The target is a calcineurin-like phosphoesterase domain-containing protein from Halobacteriales.

Target sequence: MVVYLIADTHLNDPYLLDKSPREFSDISEMNEVIVRNWHDTVSDSDQVLFGGDLAHSEITKQRFYDWVYELKNLQCLLRGNHDPYERSELADANLPIVESEKFSYSGFDFYCCHKYSGVPDDFDGWIIHGHHHHKRPFLDADNNRINISIDVLGYEPVSIDEVVDYIEQGDMLQERPTTQTDYSA

Starting binder sequence: MRVRIRVFAKSLLTPEEVAERFALYVGFNYGKYLKVLSATARKTADGYEIEAVVEFKEDVKDPKEIIEEIATQPVMPSLLDLKLLSYEVLD

Predicted complex (target, then binder):
Amino acid sequence: MVVYLIADTHLNDPYLLDKSPREFSDISEMNEVIVRNWHDTVSDSDQVLFGGDLAHSEITKQRFYDWVYELKNLQCLLRGNHDPYERSELADANLPIVESEKFSYSGFDFYCCHKYSGVPDDFDGWIIHGHHHHKRPFLDADNNRINISIDVLGYEPVSIDEVVDYIEQGDMLQERPTTQTDYSA
Amino acid sequence: MRVRIRVFAKSLLTPEEVAERFALYVGFNYGKYLKVLSATARKTADGYEIEAVVEFKEDVKDPKEIIEEIATQPVMPSLLDLKLLSYEVLD
């Protein structure tokens, strides 16, 4: 059983083709590549923690459910600023939407939420977040932050084991946790 | 048919959050077979003991198999090492 991390897929969202560095020919190709990479990465026994902003904010309730069920093993969805439904509205469908998650793995404590501004000031551990897309690094060791926006992951989920590897070795080796670090454009 | 299920889990969450997460995940993954009526959790020496009451829909043929599957399903990283402790048919 492997825990995978990914956020900001923005499925079926035309703004990502127009307003971001994503290089897909159309929305259908973007959706297909993201879904295929997810299925090729995540096995039936694995879990996915999703960091928010799954789809276009104007998506219908039914279309949102269709994406959740098509994406394998999406067992926790951290509520993003573009996710269109409140937890109480989605509770009738029992969707696993929460504002934050906490867990320990390999000797590290993780606090997970869509925006790292939502993390309590007294939390002493590593922050897993989305929201910032390509504008924040995958690994920010100075602030103990991991950016799981799909844009810095190569359009596929990243395992918690890989995250731990970067935390343990990246500080000493300074090897690239991401393929793009464009904070200035 | 209503069933009381008792499950062990490890978690960093509060007892209230543990119960909520378990109820959400059971409802999400098994909602076509059952409805979660209630869930509570209490801290133990090694983790949490969760108690949930579920109501199976009338057309479910093998409730026992589903109960056993619930306790062995991978749950979010916040609920680990799930183990079925017991269950009791209430009606």

Every structure and outcome here comes from computer prediction, and none has been measured in a lab.

## Trial 1: M76G

M76G ranks better than the starting design and becomes the reference. In this binder loop, Met76 lies against the target's Leu49, Gln75 and Cys76, whereas Gly76 only brushes the target's Gln47. Meanwhile, Tyr25 in the binder's first helix gains a contact with Cys76. Giving up a hydrophobic side chain usually has a cost, but glycine's small size and flexibility may let neighboring residues settle more closely.

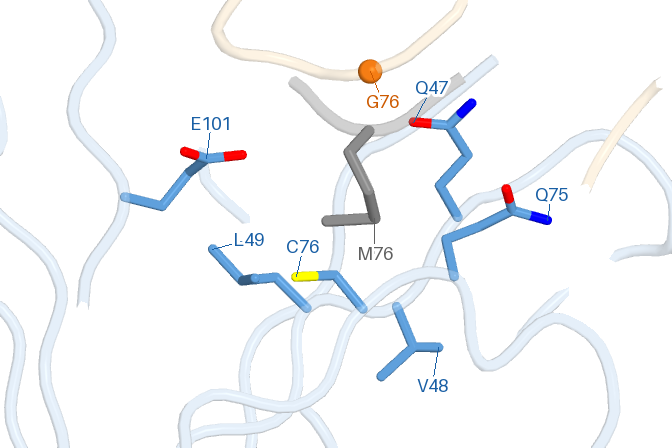
M76G near the target's Gln47, Leu49, Gln75 and Cys76, with the old side chain in gray, the new one in orange and target residues in blue. The close-ups each come from a single predicted structure, whose polar contacts are dashed; a bond that most other predictions lack is treated as absent in the text.

## Trial 2: L12D

L12D ranks far worse than the reference and is dropped. Leu12, in another binder loop, rests against the target's Lys102, Phe103 and Asp109, and its backbone hydrogen-bonds to Lys102. With aspartate there, the binder can no longer be placed reliably on the target. A short, charged side chain is probably a poor substitute for leucine's nonpolar surface, especially beside the negative Asp109.

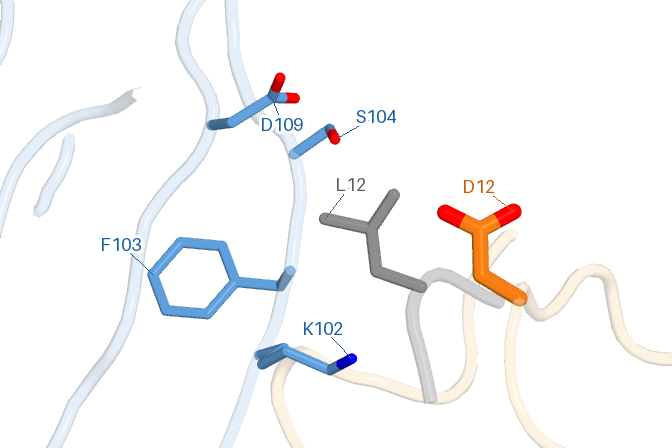
L12D beside the target's Lys102, Phe103, Ser104 and Asp109.

## Trial 3: E20Q

E20Q is predicted to weaken binding severely, so the reference stands. Glu20, in the binder's first helix, forms a salt bridge with the target's Arg87. Glutamine has nearly the same shape but no charge, and the variant has no dependable binding position. This suggests that the negative charge matters at this stage.

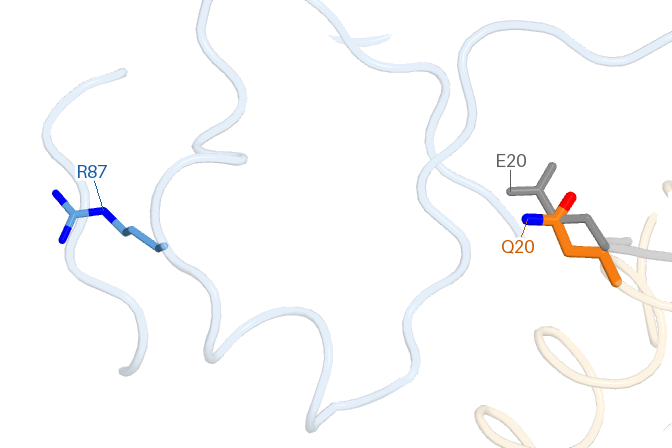
E20Q and the target's Arg87.

## Trial 4: L12I/Y25A

Together, L12I/Y25A rank far below the reference, and neither is kept. Isoleucine preserves the hydrophobic character of the binder's Leu12 but branches closer to the backbone, which could alter its fit against the target's Lys102 and Phe103. Alanine removes the ring of the binder's Tyr25, which touches the target's Cys76 and Pro96 and hydrogen-bonds to Glu101. The predicted docking becomes uncertain, and either mutation or both could be responsible.

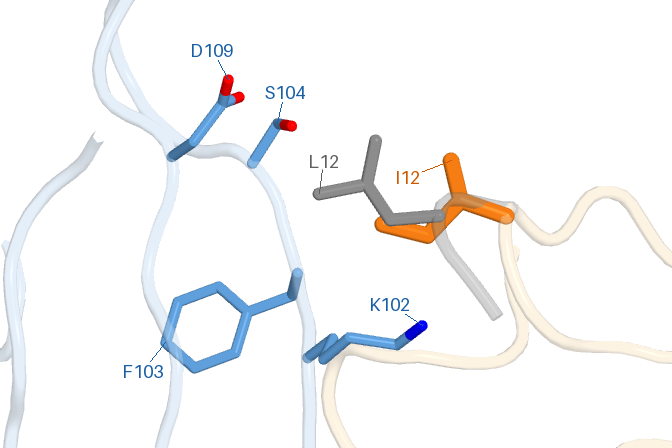
L12I, one mutation of the pair, with the target's Lys102, Phe103, Ser104 and Asp109.

## Trial 5: E20V

E20V is predicted to destabilize the complex greatly and is set aside. Valine cannot reproduce the salt bridge from the binder's Glu20 to the target's Arg87, and it is also less suited to a helix. Again, no trustworthy arrangement emerges. Since both a polar and a nonpolar replacement fare badly, the lost charge is the simplest shared explanation.

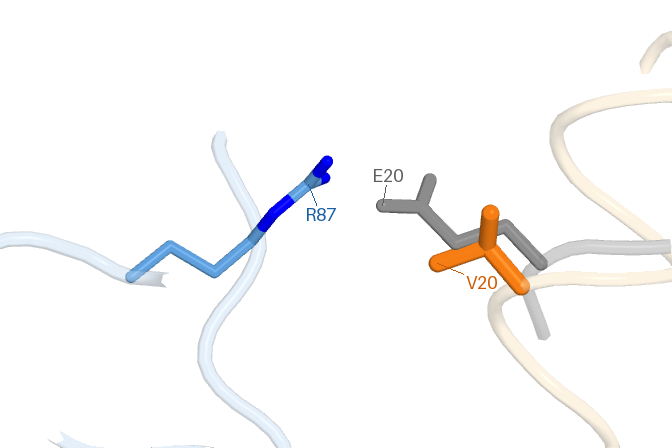
E20V shown with the target's Arg87.

## Trial 6: F28R

With F28R, the design ranks better, and this variant takes over as the reference. Phe28, in the binder's first helix, leans on the target's Gln75, Asn94, Leu95 and Pro96. Arg28 stays in contact with Leu95 and Pro96 and adds hydrogen bonds to the backbone of the target's Leu74 and Ala93. Arginine seems well suited to this loop region: its long stem provides nonpolar contact, while its tip donates hydrogen bonds that a phenyl ring cannot.

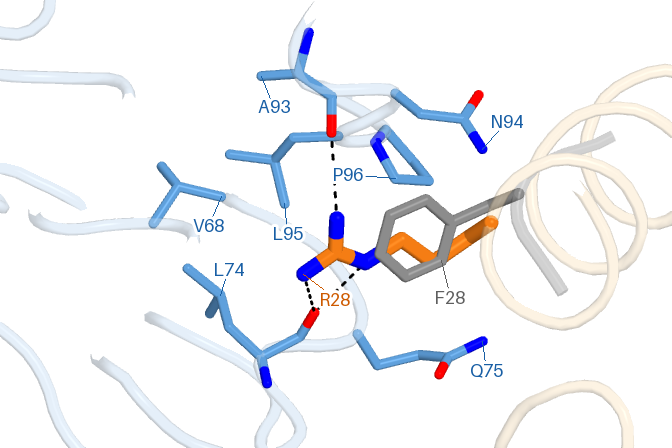
F28R among the target's Leu74, Gln75, Ala93, Asn94, Leu95 and Pro96.

## Trial 7: L24F

Predicted binding is sharply diminished by L24F, and the reference keeps its leucine. Leu24 sits one helical turn from the binder's Arg28 and touches the target's Arg87 and Pro96. With phenylalanine, the prediction does not settle on a clear binding mode. The larger, stiffer ring may be hard to accommodate as this version of the binder sits on the target.

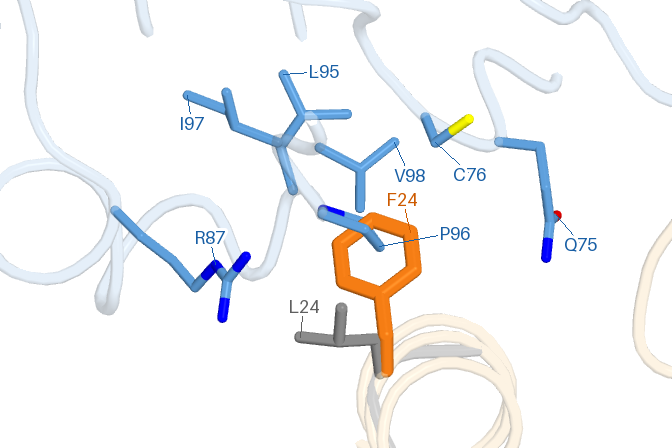
L24F, with the variant laid onto the earlier design's pose, near the target's Arg87, Leu95, Pro96 and Val98.

## Trial 8: N29Q/S78K

The pair N29Q/S78K ranks far worse and is not carried forward. Asn29, in the binder's first helix, only grazes the target's Gln75, while Ser78, in a binder loop, sits against the target's Glu101 and hydrogen-bonds to it. Both mutations lengthen the side chain, and the binder's position becomes unreliable. Lysine might seem a natural partner for Glu101, but it could be too long for serine's place. This trial cannot separate the two effects.

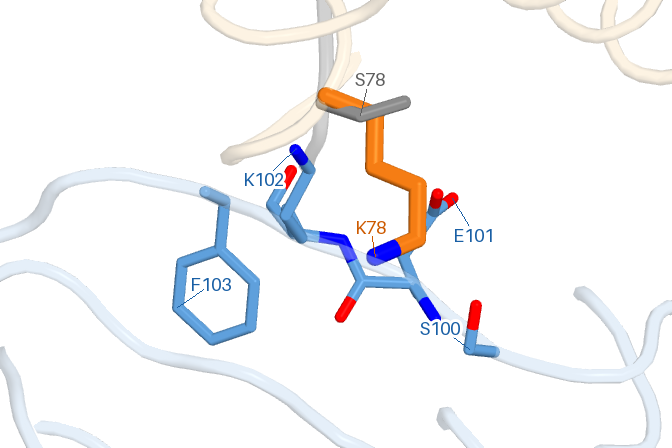
S78K, with the variant laid onto the earlier design's pose, beside the target's Ser100, Glu101, Lys102 and Phe103.

## Trial 9: E69K

E69K ranks far better and gives a new reference, which now carries M76G/F28R/E69K. Position 69 lies in the binder's second helix, and neither glutamate nor lysine makes a lasting contact with the target, so the contacts do not explain the gain. The target is rich in acidic residues, and a less negative binder may face less long-range repulsion. An effect on the binder's own fold is also possible.

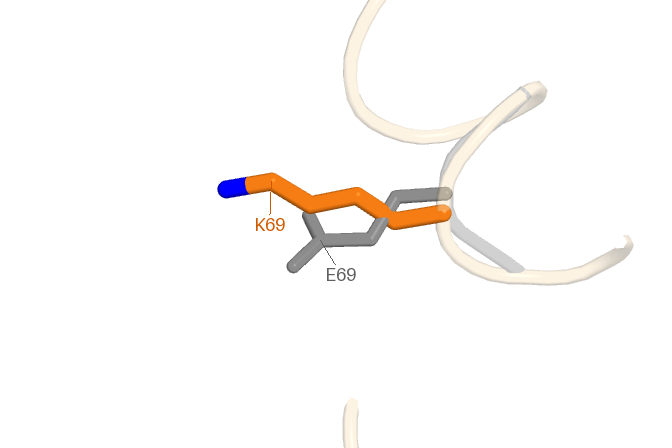
E69K, with no target residue close enough to be drawn.

## Trial 10: L13H/L24F

L13H/L24F is predicted to strengthen binding, and both mutations join the reference. In the binder loop, Leu13 simply touches the target's Lys102. His13 keeps that contact and adds hydrogen bonds to the target's Glu101 and the backbone of Lys102. On the helix, Leu24 contacts the target's Arg87 and Pro96, whereas Phe24 lies against Asn94 and Pro96.

Other binder residues adjust too. Arg28 gains contact with the target's Gln75, hydrogen-bonding to its side chain and backbone, while Arg21 loses its contacts with Val98 and the Ser100 backbone, along with its packing against Glu101.

L24F alone ranked far worse in trial 7, so its effect appears to depend on context. His13, Lys69 or both may allow an arrangement that accommodates the ring. Neither mutation of the pair can be given the credit alone.

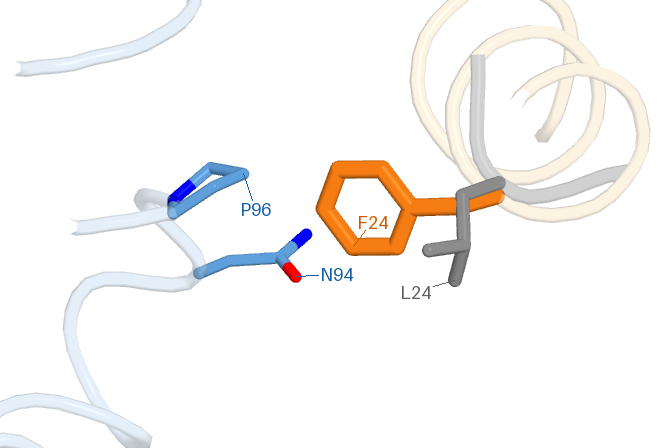
L24F, with the old binder laid onto the new pose, next to the target's Asn94 and Pro96.

## Trial 11: N29H

N29H is predicted to destabilize the complex substantially, leaving the reference as it is. The binder's Asn29 now hydrogen-bonds to the target's Gln75. His29 holds no consistent contact with the target, and the binder shifts position. Histidine can form hydrogen bonds, but its ring probably cannot match the geometry of asparagine's short amide. A need for that precise reach would also fit trial 8.

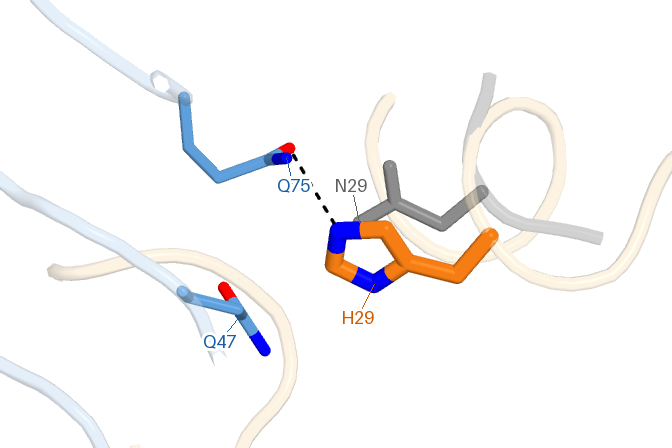
N29H near the target's Gln47 and Gln75.

## Trial 12: L12F

L12F falls far below the reference in rank and is discarded. The binder's Leu12 still nestles against the target's Lys102, Phe103 and Asp109, but with phenylalanine the prediction finds no convincing placement. The ring offers plenty of nonpolar surface, so hydrophobicity alone does not seem to be enough. Size and shape likely matter as well.

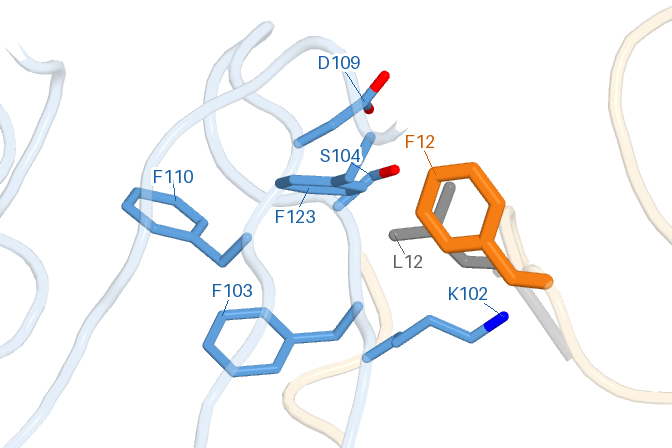
L12F with the target's Lys102, Phe103, Asp109, Phe110 and Phe123.

## Trial 13: S78D

A large drop in predicted binding follows S78D, so serine stays. The binder's Ser78 hydrogen-bonds to the target's Glu101. Asp78 still touches that residue but replaces the hydrogen bond with a close approach of negative charges. The binder's Pro77 also trades its contact with the target's Gln75 for one with Glu101, and Tyr25 picks up Pro96. Repulsion is a likely cause, and with trial 8 in mind, a small neutral hydrogen-bond donor looks the safest choice here.

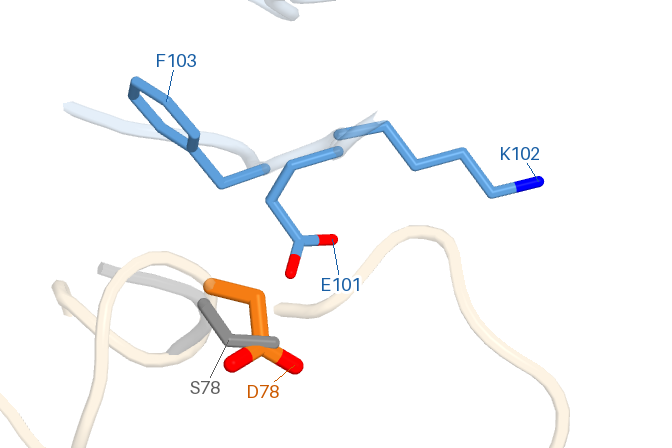
S78D beside the target's Glu101, Lys102 and Phe103.

## Trial 14: R21D

R21D ranks far worse, and the reference is unchanged. Arg21, in the binder's first helix, forms a salt bridge with the target's Glu101, and aspartate turns that attraction into a like-charge pairing. Farther away, the binder's Gly76 loses its backbone hydrogen bond to the target's Gln47, and Pro77 loses touch with Gln75. New contacts from the binder's Leu12 to Phe123 and Tyr25 to Pro96 do not appear to compensate. As in trial 13, Glu101 seems to tolerate an acidic neighbor poorly.

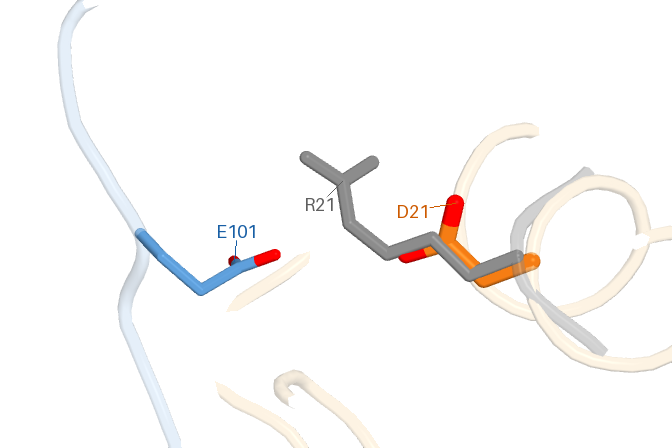
R21D and the target's Glu101.

## Trial 15: F24D

F24D is predicted to diminish binding greatly and is not adopted. The binder's Phe24 lies against the target's Asn94 and Pro96. Asp24 keeps the Pro96 contact and forms a salt bridge with the target's Arg87, but no longer touches Asn94. The binder's Arg28 lets go of Gln75 and bonds to the Leu74 backbone instead, while His13 gains packing against Glu101 and Arg21 regains the Ser100 backbone.

A new salt bridge is thus no guarantee of a better rank. In this reference, the ring may be worth more because it covers the target's loop and favors the arrangement in which Arg28 reaches Gln75.

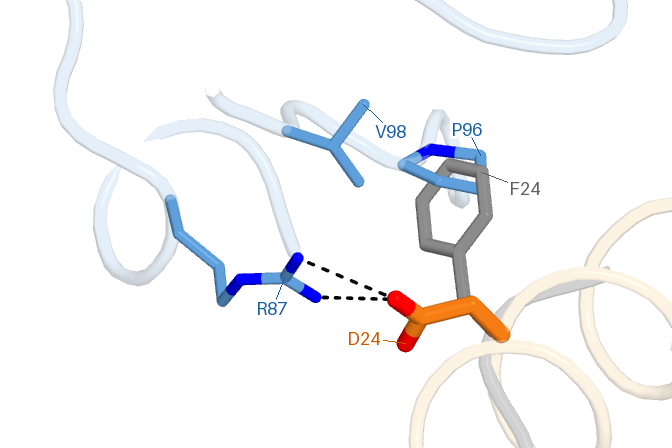
F24D, with the old binder laid onto the new pose, near the target's Arg87, Pro96 and Val98.

## Trial 16: R28K

R28K ranks about the same as the reference, which keeps its arginine. The binder's Arg28 touches the target's Gln75 and Asn94, hydrogen-bonding to the backbone of both and to the Gln75 side chain. Lys28 retains the Gln75 contact and the bond to the Asn94 backbone, and the binder's Gln73 gains a hydrogen bond to the backbone of the target's Met1. A long, positively charged donor seems sufficient, even without arginine's fuller network.

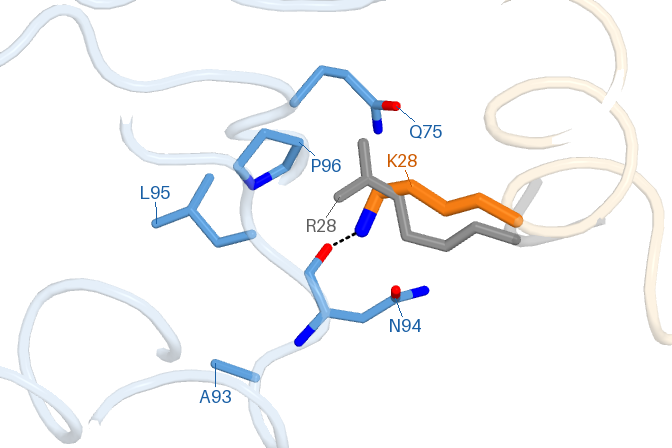
R28K among the target's Gln75, Ala93, Asn94, Leu95 and Pro96.

## Trial 17: L12T

L12T is predicted to weaken binding severely and is left out. Threonine is shorter and more polar than the binder's Leu12, and probably cannot cover the same patch on the target's Lys102, Phe103 and Asp109. The binder again lacks a well-defined position. Aspartate, phenylalanine, threonine and isoleucine (the last only alongside Y25A) all rank far worse, which points to a need for leucine's particular shape.

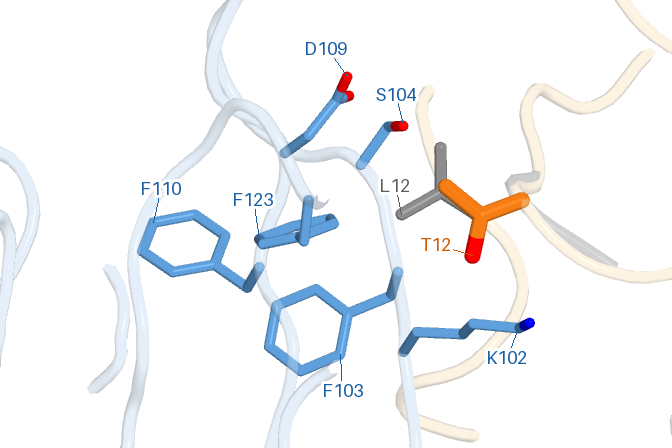
L12T, with the variant laid onto the earlier design's pose, near the target's Lys102, Phe103, Ser104 and Asp109.

## What this target wants

The best design overall is the reference from trial 10, carrying L13H/L24F/F28R/E69K/M76G. It ranks far better than the starting binder, and its interface is predicted with confidence.

Final binder sequence: MRVRIRVFAKSLHTPEEVAERFAFYVGRNYGKYLKVLSATARKTADGYEIEAVVEFKEDVKDPKEIIEKIATQPVGPSLLDLKLLSYEVLD

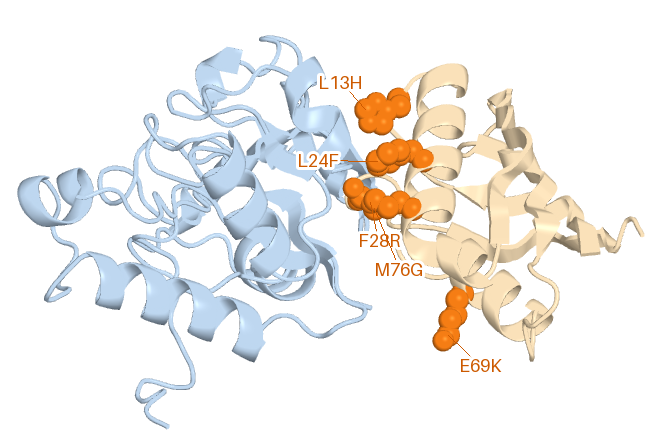
The whole final complex, with the target in pale blue, the binder in pale orange and the side chains that differ from the start as orange spheres.

Around the target's Glu101, the predictions favor hydrogen-bond donors and positive charge, supplied by the binder's His13, Arg21 and Ser78. Next door, they favor leucine at binder position 12, against the target's Lys102, Phe103 and Asp109.

Facing the target's Gln75, Asn94 and Pro96, the binder's first helix does best with arginine or lysine at 28 and asparagine at 29. Tyr25 also touches Gln75, though it is never mutated alone. Phenylalanine at 24 is favored only in the design that also has His13 and Lys69. Glutamate at 20 is worth keeping, although its salt bridge to Arg87 is not among the final contacts.

In the later binder loop, glycine is preferred to methionine at 76, and the backbones of Pro74 and Gly76 hydrogen-bond to the target's Gln47. Untested nonpolar residues complete this patch: the binder's Pro77 meets Leu49 and Cys76, and its Leu80 meets Val3, Phe103, Tyr105 and Ile160. Away from the interface, lysine is strongly favored over glutamate at 69.

The predictions argue against acidic side chains at binder positions 21 and 78 near Glu101, aspartate at 24, histidine at 29, removing the charge at 20, and any of the tested replacements for Leu12.